# Interface edits in a minibinder against ribosomal protein bL17

The starting design was a 93-residue minibinder modelled against large ribosomal subunit protein bL17 of Helicobacter hepaticus, which it met with two helices and a strand.

Target sequence: MRHRHGYRKLGRTSAHRKALLKNLAIALIEYGKIEIGVFKAKELQSYIEKLITAARSGDLNAHRYVFAYLQNKSATKKLITEIAPKYASRNGGYTRIQRTRLRRGDASQMAIIELV

Starting binder: DDDGENVVVLLPKKLSEEELREEAESVRKDFGLSDKVPIAVISEPSEVSEEEFNRLLRSIGITSEKMQKFLRNLLLLLEEEGEDVKVRKPKKQ

Co-folded model of the target and the binder:
Amino acid sequence: MRHRHGYRKLGRTSAHRKALLKNLAIALIEYGKIEIGVFKAKELQSYIEKLITAARSGDLNAHRYVFAYLQNKSATKKLITEIAPKYASRNGGYTRIQRTRLRRGDASQMAIIELV
Amino acid sequence: DDDGENVVVLLPKKLSEEELREEAESVRKDFGLSDKVPIAVISEPSEVSEEEFNRLLRSIGITSEKMQKFLRNLLLLLEEEGEDVKVRKPKKQ
């Protein structure tokens, strides 16, 4: 019996996936709108909305929490000082995902994720 | 200096010249962009030299070395995952 398997090792794949998700979050913060595969967009949505919720307090604990995830001073500052304040009266719903086109080649569903 | 809006398309696979044009037009529609917004489509990041990558970014107004390094690192990570990403640069200022 044969099973499908990828080229990924569990530990290396986990670290690589965390690095990709972190950098996609930084891109979303710096640009506000990105288009990626729909499943990755959903992962990013969960990731970034947790950070936005934490960032709304604006205090030192929020800054430390966000920086621990993003490891990027510019993106952390922008999230806390520019982005999160816009959502002070909200709990969740800071992003929108809109499906767009199937990707050429493998027909994967693409989506735009954006800060609302 | 007005760095008008732009879009960077990062793809982990080689595309023909015609396919690159089609991708740019699809992205223009997806983001609702006017004809004047420049779009850089960059494919096969592992085979594109850093200098060549940076020259392409500069041609559409991305001149920050920090941003160029960030986008290149993102593209290399995308290649390992087999993902495409399109990022829309907001207007400066």

The binder's third strand paired with the target backbone at K33 and E35. Its third helix laid F70, L74 and L77 along the target helix spanning H16 to A27, while its first helix brought acidic side chains to target R101 and R104. All structures and outcomes here were computed, not measured, with each effect judged from a predicted interface. Residues belong to the binder unless assigned to the target, and the reference is the best design at each point.

## E22Y/V87W

With E22Y/V87W, binding was predicted to be far poorer than for the starting design. E22 had formed a salt bridge with target R104, and V87 had rested against target Y31 and I34. The mutant could not be placed reliably, so lost charge pairing and crowding by tryptophan both remained possible causes.

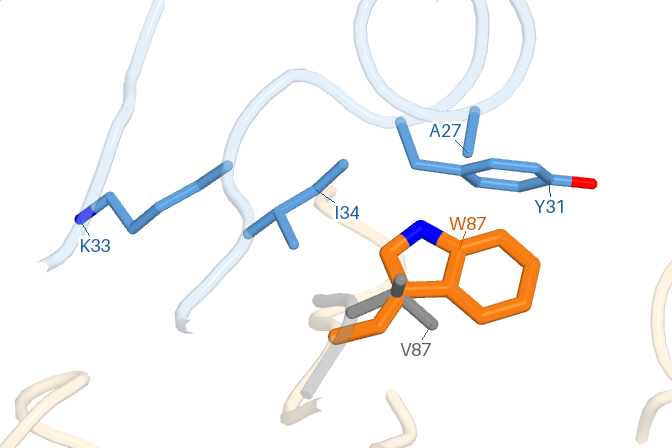
V87W beside target Y31 and I34, with the old side chain gray, the new one orange and target residues blue. Dashes in these pictures mark polar contacts in a single prediction; the description keeps to bonds found in a majority of the models.

## L77Q/K89Q

The L77Q/K89Q mutant was a worse predicted binder than the reference. L77 had covered target A19, L20 and N23, whereas glutamine only hydrogen-bonded to N23. Q89 still lay against target Y31, so the likelier cost was lost nonpolar packing at 77, although E81 and G82 also lost hydrogen bonds.

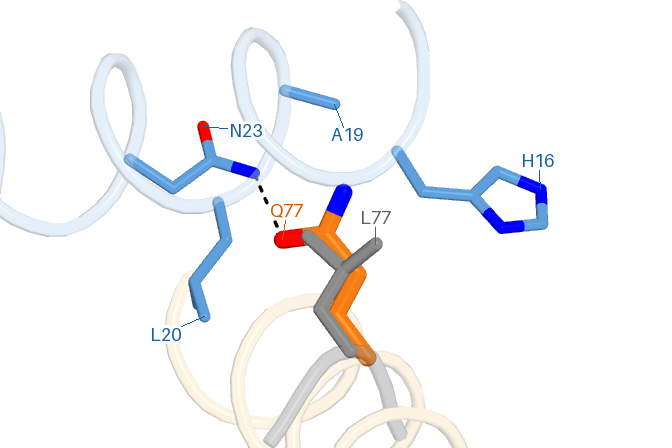
L77Q with target H16, A19, L20 and N23.

## D84Y/V85N

Predicted affinity fell steeply for D84Y/V85N. D84, in the loop before the third strand, had paired with target R103, and V85 had sat on target I34 and I36. No dependable complex emerged. Removing the charge or putting an amide against two isoleucines could each have been costly.

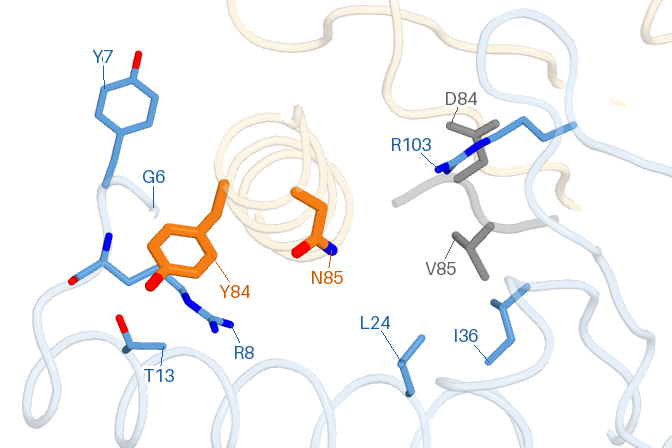
D84Y/V85N overlaid on the earlier pose, near target L24, I36 and R103.

## P90R

Upon P90R, the complex was expected to form about as readily as before. Proline and arginine both leaned on target Y31 from the terminal loop, suggesting that this contact did not need the proline ring. The reference kept P90.

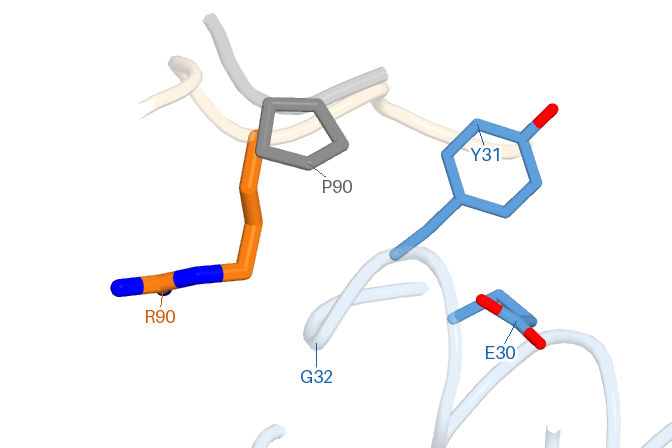
P90R beside target E30, Y31 and G32.

## L74N

With L74N, modelled binding was much poorer. Leucine had reached from the third helix to target N23 and L24, and the mutant had no trustworthy placement. Asparagine is shorter and polar, and probably could not replace the hydrophobic contact between the helices.

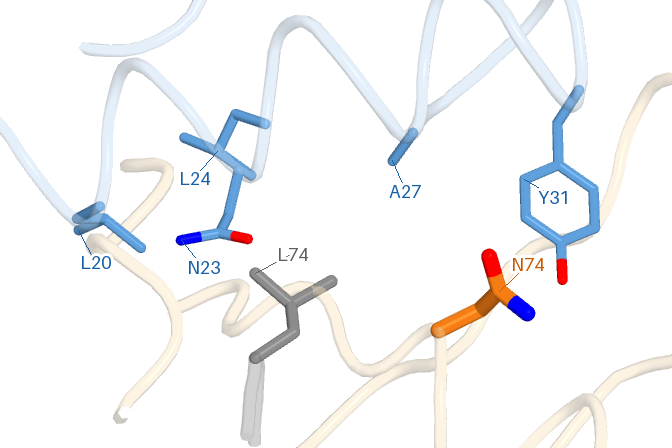
L74N overlaid on the earlier pose, near target L20, N23 and L24.

## V87L

V87L gave a better predicted binder and became the reference. Leucine touched the same target residues as valine, Y31 and I34, and its extra carbon may have filled the space between them more snugly. The contacts alone did not explain the gain, since the third helix lost some with target H16 and N23.

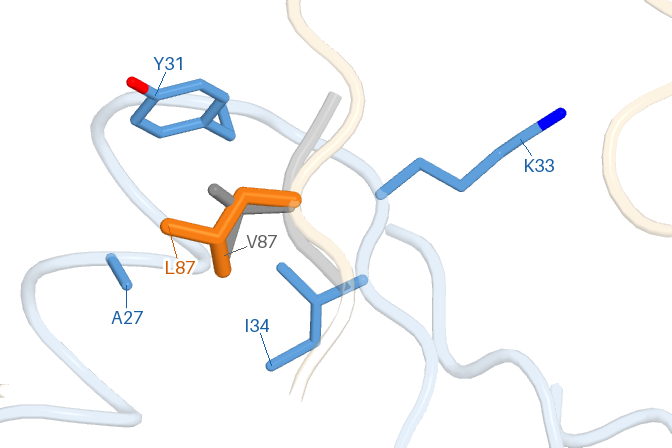
V87L among target A27, Y31, K33 and I34.

## G82D

Computed affinity stayed about level for G82D, which was not kept. This loop position retained its backbone hydrogen bond to target R103 and added a salt bridge to it. The carboxylate also approached target D106, whose repulsion may have cancelled the benefit.

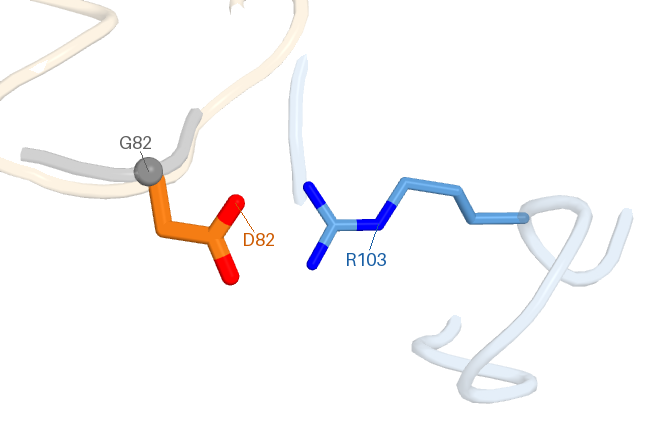
G82D next to target R103.

## V85R/L87Y

Upon V85R/L87Y, the complex was predicted to form far less readily. Both strand residues had faced the target's hydrophobic surface around I34, and the mutant found no convincing position. A buried charge, an oversized ring or both could have been responsible.

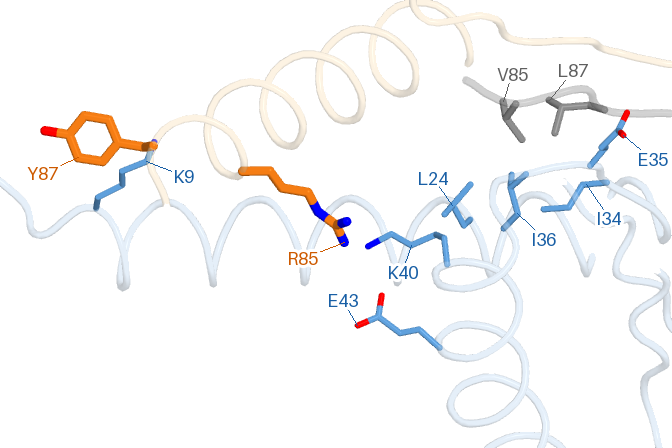
V85R/L87Y overlaid on the earlier pose, near target L24, I34 and I36.

## I42V

With I42V, expected binding was comparable, and the reference stood. Neither side chain made a lasting target contact from the second strand, so trimming a methyl group presumably left the interface alone.

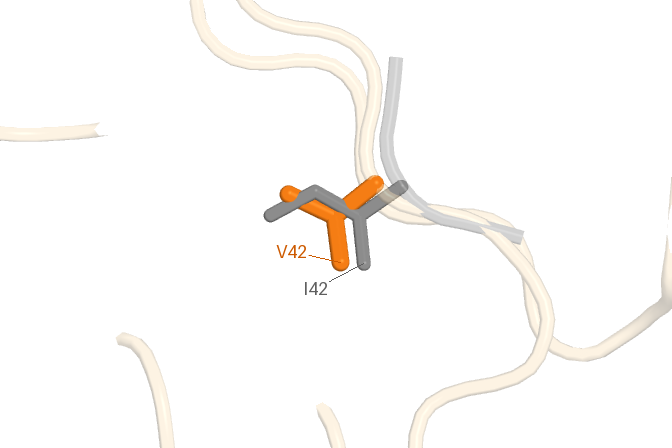
I42V, with no target residue near enough to draw.

## E23D/L87F

The E23D/L87F mutant was a far worse binder in the prediction. Shortening E23 removed its salt bridge to target R104. Phenylalanine still met target Y31 and I34, but V85 came off that isoleucine, as though the ring had nudged the strand. Either edit could have done the damage.

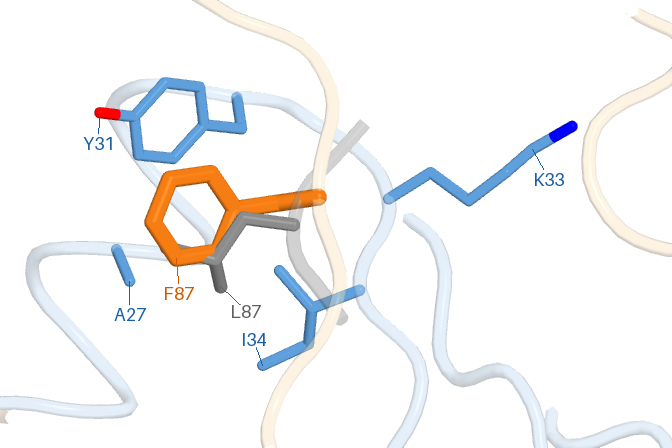
L87F among target A27, Y31, K33 and I34.

## L77I/K86E

Predicted affinity went down for L77I/K86E. Isoleucine still reached target A19 and L20 but no longer N23. E86 kept the strand pairing and gained a salt bridge to target R101, yet put a negative charge beside target E35. That repulsion, the reduced helix packing or both may have outweighed the new bridge.

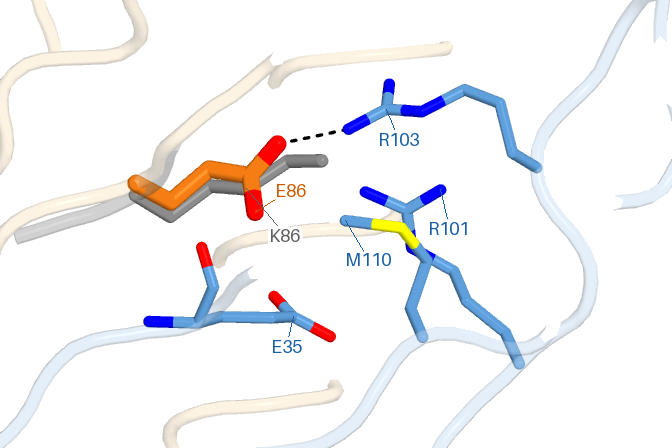
K86E with target E35, R101, R103 and M110.

## K86V

Upon K86V, the modelled complex formed more readily, and the edit joined V87L in the reference. Like lysine, valine lay against target E35 and bonded to its backbone, while E19 newly touched target R104. Valine favors strand geometry, so it may have steadied the pairing.

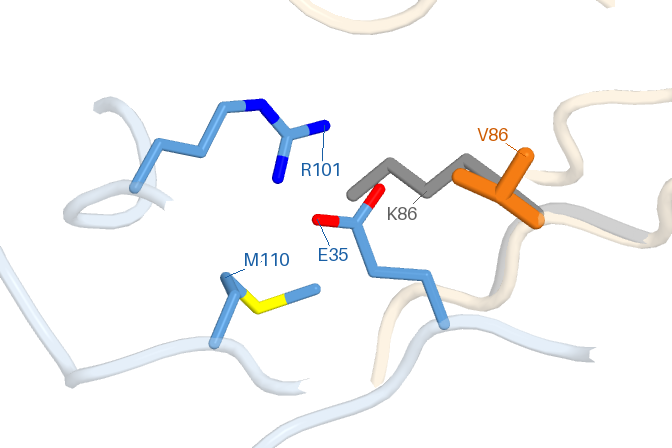
K86V with target E35, R101 and M110.

## D30Y/V86Y

With D30Y/V86Y, binding was expected to be far poorer. On the first helix, Y30 stayed against target T100 and R101 but lost aspartate's salt bridge to that arginine and its contact with target E35. Y86 kept valine's contacts, while F31 left target K33. The two rings may have crowded this region, though neither was tested alone.

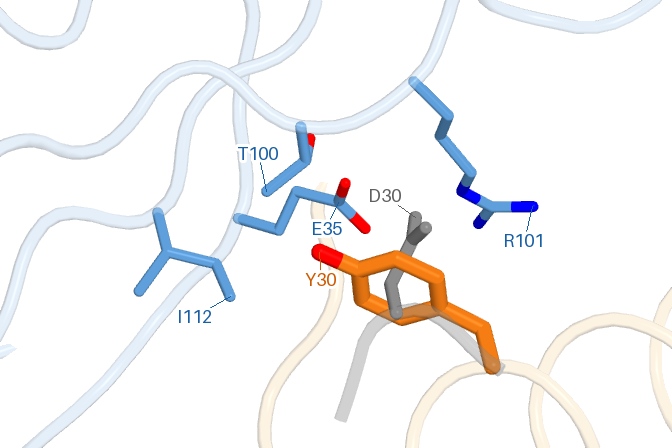
D30Y near target E35, T100, R101 and I112.

## N6H/L78A

N6H/L78A was a better predicted binder than the reference, and both edits were carried forward. N6 had made no persistent contact, whereas histidine reached from the first strand to pack against and hydrogen-bond with target Y31. A78 only grazed target L20, where leucine had packed, but L74 settled onto target N23 and L24, and E83 bonded to the backbone of target G37. D84 lost its salt bridge. The gain could reflect the histidine, a reseated helix or both.

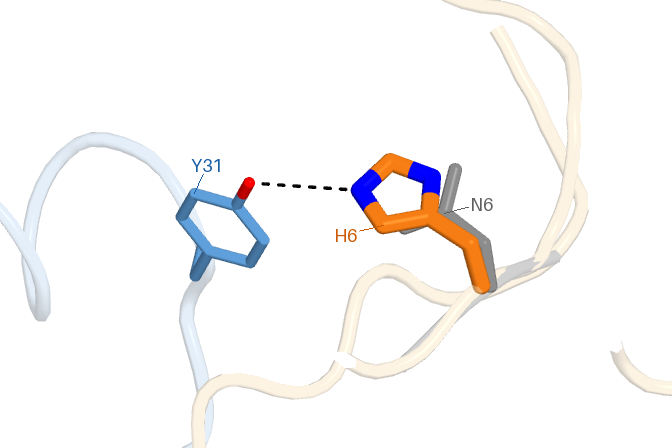
N6H beside target Y31.

## F31V

Computed affinity dropped for F31V. Phenylalanine had stretched from the first helix across target K33, E35 and I112, while valine held none of them, and neighboring D30 lost packing too. The position apparently needed a large side chain to reach the target's sheet.

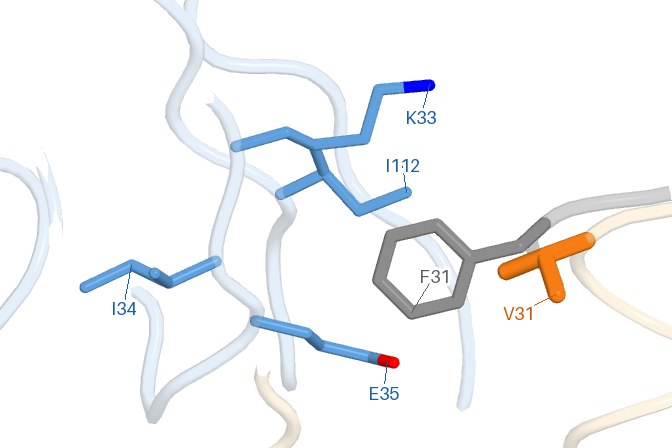
F31V facing target K33, I34, E35 and I112.

## F31S/V86A

Upon F31S/V86A, the complex was predicted to form less readily. Serine likewise lost the ring's contacts, and E22 and E23 lost salt bridges to target R104 and R101, respectively. A86 kept the backbone bond to target E35 without the packing. The loss was consistent with F31V, though alanine may have contributed.

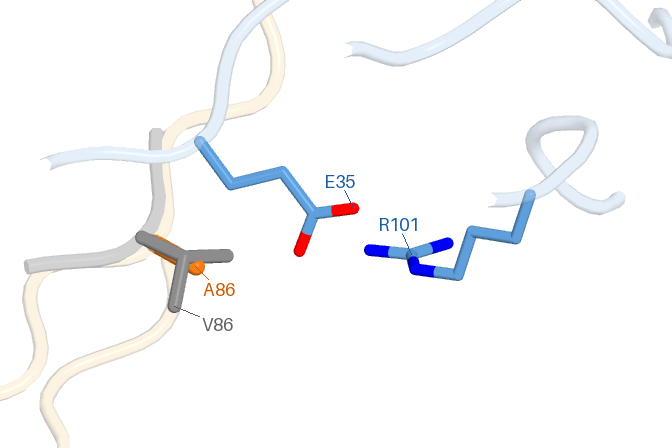
V86A near target E35 and R101.

## D30T/I62V

With D30T/I62V, predicted binding was better, and the pair entered the reference. Threonine kept only the contact with target T100, shedding both the salt bridge to target R101 and the like-charge approach to target E35. S26 now hydrogen-bonded to that arginine. Loop residue 62 merely brushed target Y31 before and after. Relief of repulsion without added bulk was a plausible explanation, but the edits were not separated.

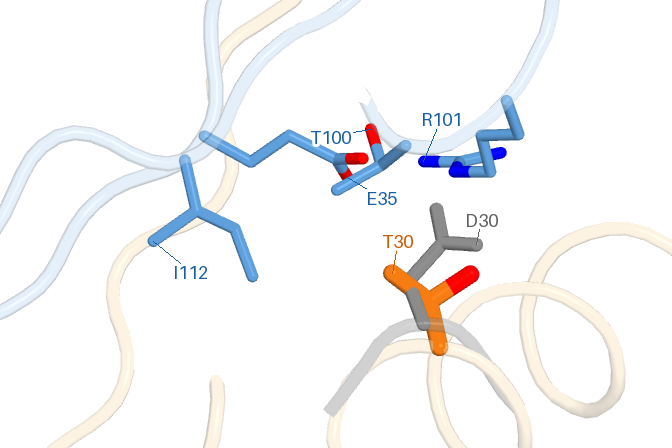
D30T near target E35, T100, R101 and I112.

## V86I

The V86I mutant was predicted to bind about as well as the reference, so valine stayed. Isoleucine preserved both the backbone bond and the packing at target E35, as might be expected of another β-branched residue.

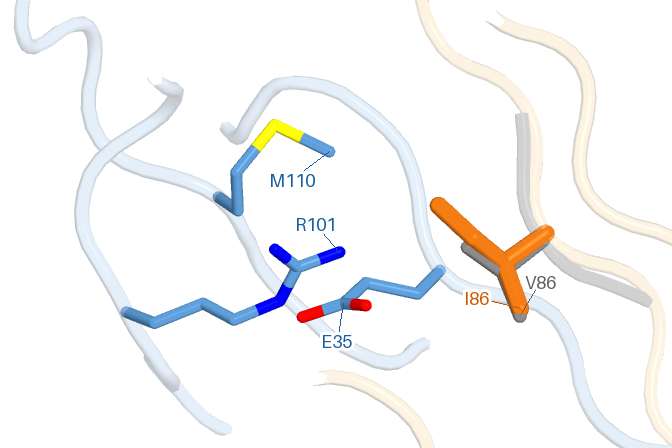
V86I with target E35, R101 and M110.

## What bL17 wants from a binder

The best design overall carried N6H/D30T/I62V/L78A/K86V/V87L and was predicted to bind far better than the start, with a confidently modelled interface.

Final binder: DDDGEHVVVLLPKKLSEEELREEAESVRKTFGLSDKVPIAVISEPSEVSEEEFNRLLRSIGVTSEKMQKFLRNLLLLAEEEGEDVVLRKPKKQ

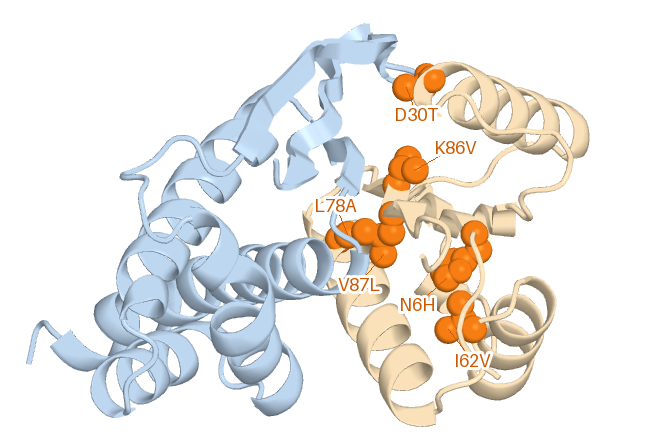
The final complex, with the target pale blue, the binder pale orange and side chains that differ from the start as orange spheres.

The predictions favored an aliphatic strand paired with the target's sheet: valine at 85 against target L24 and I36, valine or isoleucine at 86 beside target E35, and leucine at 87 against target Y31 and I34. On either side, they favored leucines at 74 and 77 along the target helix and phenylalanine at 31 on the sheet. Glutamates at 22 and 23 remained paired with the target's arginines. Histidine at 6, alanine at 78 and threonine at 30 were favored only within double edits.

The clearest things to avoid were a small polar residue at 74 and a short one at 31. Aromatics at 87, polar or charged residues at 85, and replacements for L77 also fared poorly, though always alongside a second edit. New salt bridges that put a carboxylate near target E35 or D106 came with no predicted gain.